User: Which surface does this 70-residue minibinder cover on its target, a carboxypeptidase regulatory-like domain-containing protein from Burkholderiaceae?

Target: MQKYVNSVAATNGIPIAGASVQVNNYPAGTPATIYSDNGVTVAANPLTTDGSGNFSFYAADGRYQLVISGFNIQLATVNDIMLVDVLPADLPTALPGSSGKLWNNGGTVSVS

Starting binder: GYQLFAWRHKGNLYFSIIDENGNQYQFALSGFKIDLSPEEARIIGIELLKEYIDDVENESDFDRIEIELD

Folding the sequences together gives this model.
């Protein structure tokens, strides 16, 4: 499960603390299940940016949408954020027969 | 074209790719031994994106590639 990290700032670059970040499944627009750790503790959704304007969450592989709102923020939507966590089990463990393929070469990632 | 960024964090290798419309694709490689040169990471990032985006064929499709493996 991957951790997504980002921040919210005004157009002049000043961080925005206390902004609401709603994480939805994309394209459905339904609320996503997000975590504060690697898939154990369910986190609040929407998230709230910290004093430096930062936020983070863990989520399963998938496509997501962020809906950002708050003080002095016009509603902003970031669509189609694709998160993929590639694990050793997801890759072939032997050299692929064709070139340009990822594989798990004894615990390291290689390209054939 | 695309922009590719790669970095290491807490033993994982991350790739963030941004297209011309601002859409973001973020990949993590978790649970691997990460002993890669910047060139190897570049090749891996490009091949990852090719699996998810049909329009990507090679490095010439990228406007910017930044690799930070420190």
């Amino acid at each position: 499960m991957q951790k997504y990290v980002n921040s919210v700032a005004a157009t002049n670059g000043i961080p925005i603390a206390g902004a609401s970040v709603q994480v939805n499944n994309y394209p459905a627009g339904t609320p996503a299940t997000i975590y504060s750790d690697n898939g154990v503790t369910v986190a609040a959704n929407p998230l709230t940016t910290d004093g430096s304007g930062n936020f983070s969450f863990y989520a399963a592989d998938g496509r997501y949408q962020l809906v950002i709102s708050g003080f002095n923020i016009q509603l902003a939507t970031v669509n189609d954020i694709m998160l993929v966590d590639v694990l050793p089990a997801d890759l072939p463990t032997a050299l692929p027969g064709s070139s340009g393929k990822l594989w798990n070469n004894g615990g390291t990632v290689s390209v054939s | 074209g695309y922009q590719l960024f790669a970095w290491r964090h807490k033993g994982n290798l991350y790739f963030s790719i941004i297209d011309e419309n601002g859409n973001q694709y973020q990949f993590a490689l978790s649970g691997f031994k990460i002993d890669l040169s910047p060139e190897e990471a570049r090749i891996i990032g490009i091949e990852l994106l090719k699996e998810y985006i049909d329009d990507v064929e090679n490095e010439s499709d990228f406007d910017r590639i930044e690799i930070e493996l420190d």

Advisor: It covers the target's M82 to V86 strand, the neighboring N-terminal segment, and a largely hydrophobic patch including P88, L91, L102 and V109. All structures and outcomes here are computed, not measured. Each design is compared with the baseline, the best so far.

User: What does E47->I do?

Advisor: Binder E47, in the helix, rests against target G100. The ranking is essentially unchanged, so the baseline stays. Isoleucine also reaches target L102 and V111, without evident benefit.

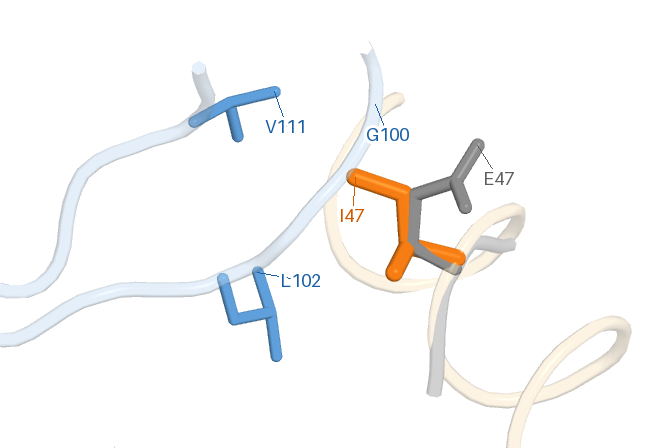
E47->I near G100, L102 and V111, with the old side chain gray, the new one orange and target residues blue. Only one of the repeated predictions is pictured each time, with dashes for its possible hydrogen bonds; only those that persist from model to model count as bonds in the text.

User: And F32->L?

Advisor: Binder F32, in a loop, nestles among target V86, L87, P88, L91, N104 and V109. The design ranks far lower and is dropped. It has no reliable predicted placement; leucine probably fills this pocket less well than a broad ring.

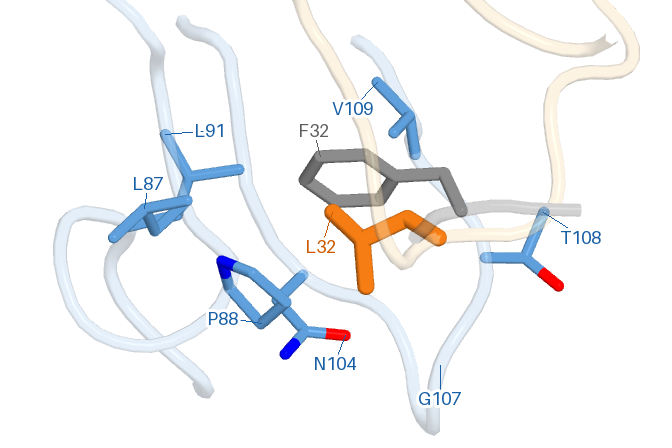
F32->L beside target P88, L91, N104 and V109.

User: What about G31->D with F32->Y?

Advisor: Binder G31 grazes target P88, next to F32's pocket. The pair is a large predicted loss and is discarded. The binding geometry is uncertain. A buried hydroxyl or reduced loop flexibility could be responsible.

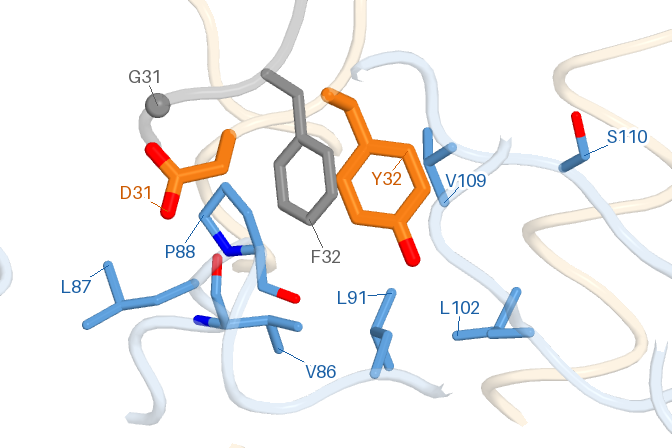
G31->D and F32->Y, overlaid on the baseline pose near target V86, P88 and V109.

User: How does Q24->E fare?

Advisor: Binder Q24, on the third strand, hydrogen-bonds to target Y4 and pairs backbones with M82. The edit ranks worse and is left out. Only the backbone bond survives, and the site may prefer a neutral amide to a charge.

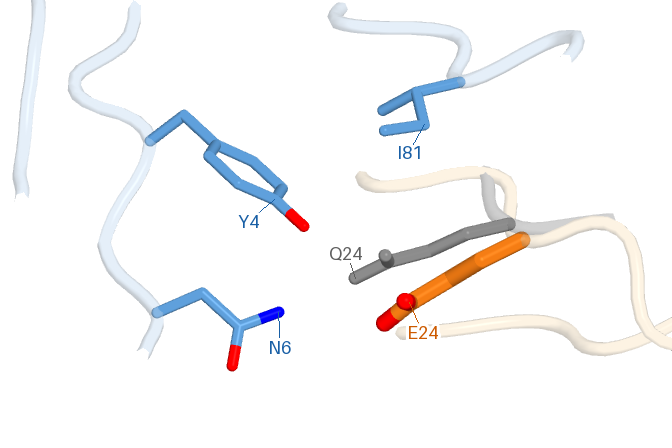
Q24->E near target Y4, N6 and I81.

User: And F32->I?

Advisor: This replaces the binder ring lying against target P88, L91 and V109. It is computed to be strongly unfavorable, so F32 stays. No dependable pose emerges, suggesting that hydrophobicity without the ring's shape is insufficient.

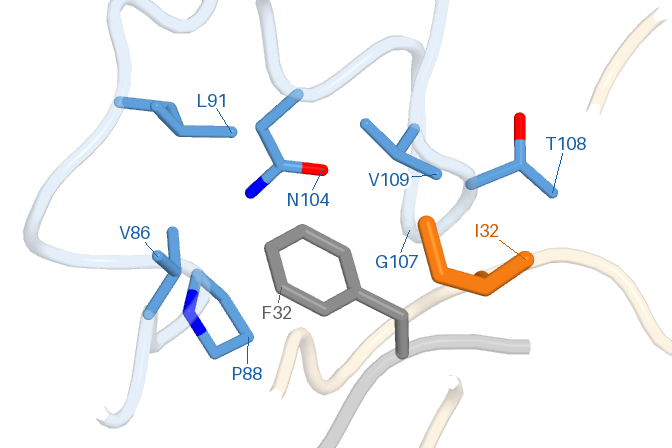
F32->I, overlaid on the baseline pose near target P88, L91 and V109.

User: What about A28->Y with F32->M?

Advisor: Binder A28 touches target Q2 and D85 and pairs backbones with V84 and V86, while F32 occupies its pocket. The design ranks far worse and is dropped. Its placement is unresolved; tyrosine might crowd the strand, or methionine might fit the pocket poorly.

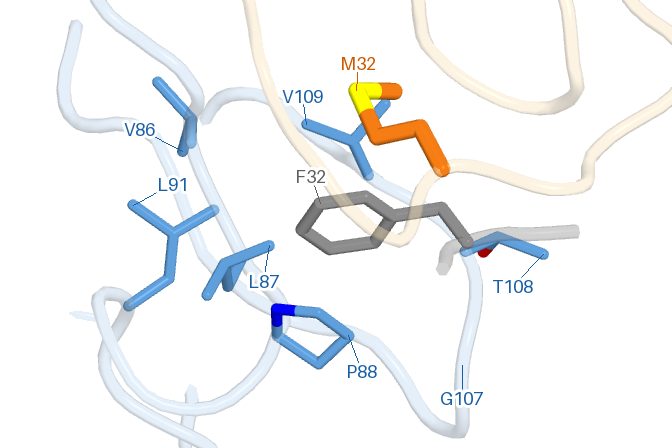
F32->M, overlaid on the baseline pose near target V86, P88 and L91.

User: What does S16->R do?

Advisor: Binder S16, on the second strand, has no consistent target contact. The edit is expected to enhance affinity greatly and enters the baseline. Arginine lies against target Y4 and hydrogen-bonds to V5's backbone, so its length probably extends the interface. Binder Y14 also gains a bond to target K3's backbone, while binder S30 loses its bond to target D85.

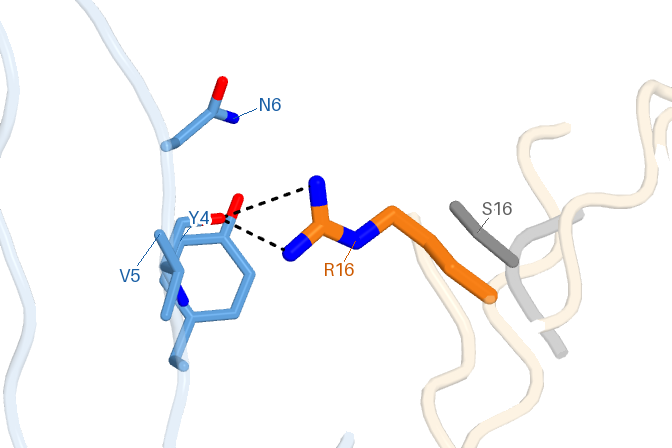
S16->R beside target Y4, V5 and N6.

User: How does F32->L fare on this baseline?

Advisor: Binder F32 still sits in the pocket around target P88 and L91. The design ranks lower and is set aside. Leucine retains only target V109, and binder S30 loses its backbone bond to target V86. R16 may be what keeps the binder in place this time.

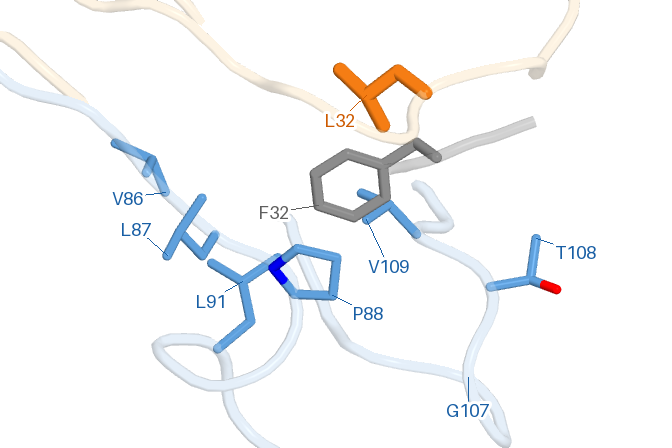
F32->L near target P88, L91 and V109.

User: And S30->K with I44->A?

Advisor: Binder loop residue S30 pairs backbones with target V86, and helix residue I44 touches target L102 and V109. This predicted gain becomes the baseline. K30 adds a salt bridge to target D85 and a hydrogen bond to M1's backbone. A44 keeps L102, while binder K33 and L36 now engage V109. Charge pairing or extra room for the loop could explain it, but neither edit is isolated.

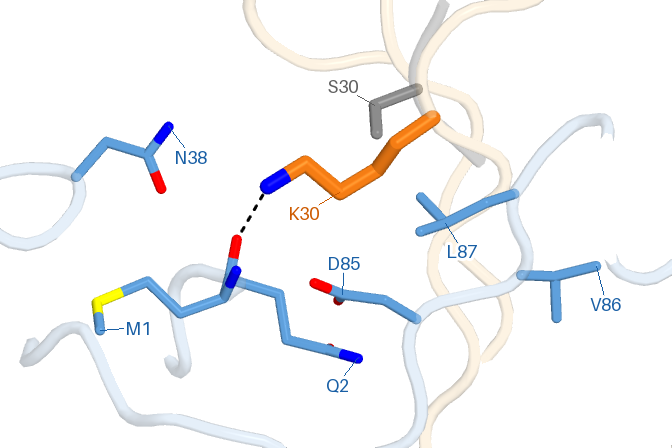
S30->K near target M1, D85 and V86.

User: What about Q26->V?

Advisor: Binder Q26, on the third strand, hydrogen-bonds through its side chain to target Q2 and K3's backbone. The edit is expected to reduce affinity sharply, so Q26 stays. Valine preserves strand pairing but cannot make those bonds, and binder H9 and Y14 lose contacts with the same segment. Glutamine likely organizes this polar corner.

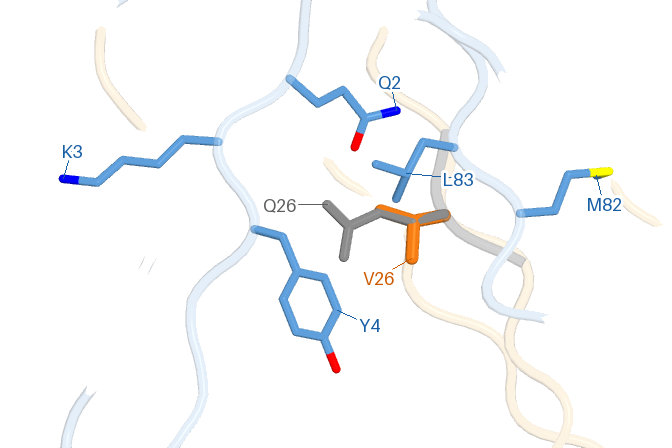
Q26->V beside target Q2, K3 and L83.

User: And K10->E with G22->Y?

Advisor: Binder K10, in a loop, brushes target Y58, and G22, on the third strand, skims target V78 and N79. The ranking holds about level, and neither edit is kept. E10 hydrogen-bonds to Y58 and Y22 remains marginal, suggesting both are peripheral.

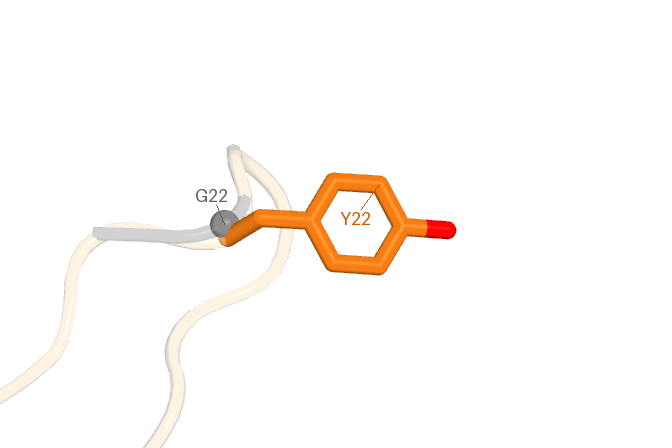
G22->Y, with no target residue close enough to draw.

User: How about F27->I with F32->V?

Advisor: Binder strand residue F27 covers target M82, V84 and V86, while F32 fills its pocket. The pair is computed to be unfavorable and is dropped. I27 loses M82, and V32 merely grazes target G107. Both smaller side chains probably leave hydrophobic surface uncovered, though their shares are unknown.

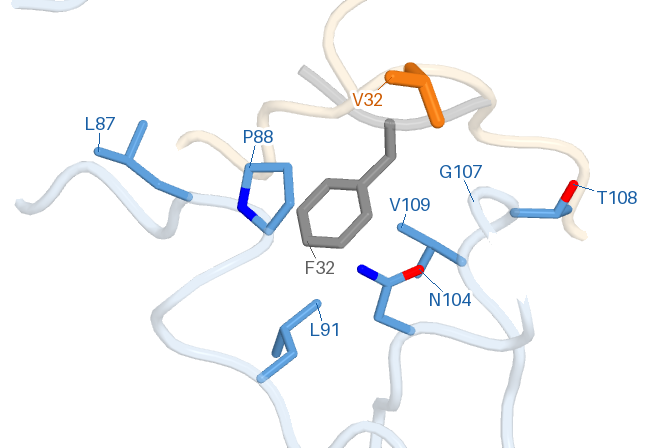
F32->V near target P88, L91 and G107.

User: And Q24->E with E47->I?

Advisor: Binder Q24 now contacts target Y4, D80, I81 and M82, and binder E47 forms a salt bridge with target K101. The design ranks lower, leaving the baseline unchanged. E24 keeps its contacts, including the Y4 bond, but I47 forfeits the salt bridge, and binder H9 and Y14 lose contacts. Negative charge near target D80 might hurt both designs containing E24.

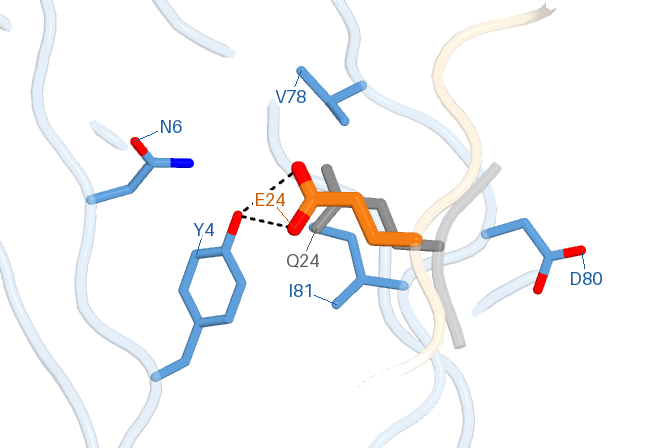
Q24->E near target Y4, D80 and I81.

User: What about K10->W with K30->I?

Advisor: Binder K10 scarcely meets target Y58, while K30 bonds with target M1, D85 and V86. The design ranks higher and becomes the baseline. W10 makes no lasting contact. I30 keeps the V86 backbone bond and lies against target Q2, D85 and L87. That packing may outweigh the lost salt bridge, though W10 could contribute.

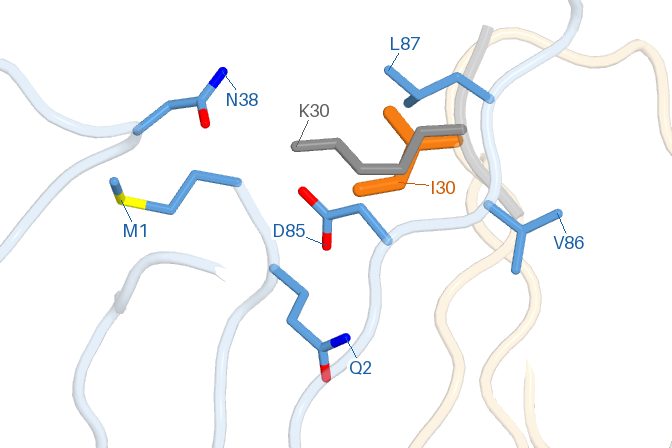
K30->I beside target Q2, D85 and L87.

User: And L29->F with A44->V?

Advisor: Binder L29, ending the third strand, touches target V86 and V109, and A44 touches target L102. The predicted loss is large, and both edits are discarded. The replacements keep those partners, but binder F27 loses target M82 and V86, and I30 loses target Q2. Added bulk plausibly disturbs neighboring packing.

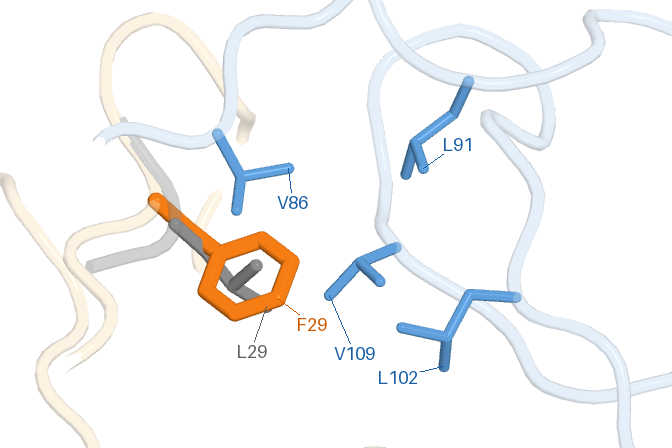
L29->F among target V86, L91, L102 and V109.

User: How about E40->M with Y52->I?

Advisor: In the binder's helix, E40 meets target V111 and Y52 meets target M82. The design ranks about the same, so the baseline stands. M40 retains V111, while I52 hardly reaches M82 and binder F27 loses it. These helix positions seem tolerant, unless opposing effects cancel.

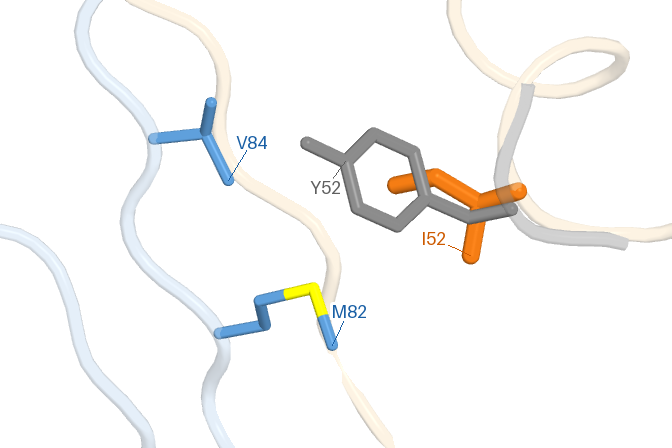
Y52->I near target M82 and V84.

User: Which design ranks best overall?

Advisor: The one carrying K10->W, S16->R, S30->I and I44->A, which ranks far higher than the start and has a confidently predicted interface.

Final binder: GYQLFAWRHWGNLYFRIIDENGNQYQFALIGFKIDLSPEEARIAGIELLKEYIDDVENESDFDRIEIELD

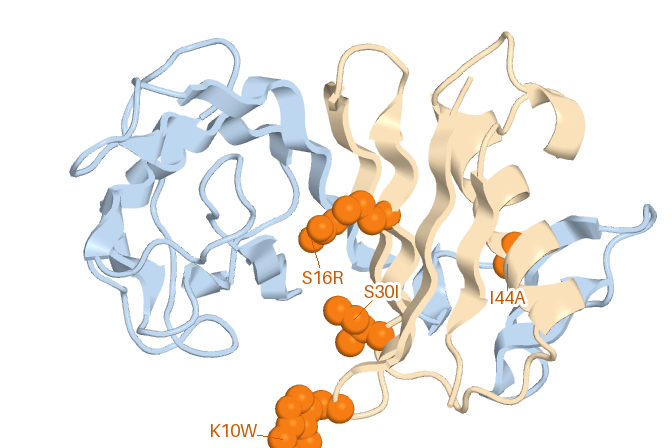
The final complex, with the target pale blue, the binder pale orange and side chains that differ from the start as orange spheres.

User: What does this target want from a binder?

Advisor: The predictions favor a binder strand paired along target D80 to V86, supported on both sides. Toward the target's N-terminus, they favor a long arginine at binder position 16 and neutral, hydrogen-bonding glutamines at 24 and 26. On the hydrophobic side, they favor phenylalanine at 32, accompanied by F27 and L29. Isoleucine at 30 and alanine at 44 also fare well, although the evidence for 27, 29, 30 and 44 comes from paired edits.

They disfavor replacing binder F32, removing the amide at 26, placing a negative charge at 24, and enlarging 29 and 44 together.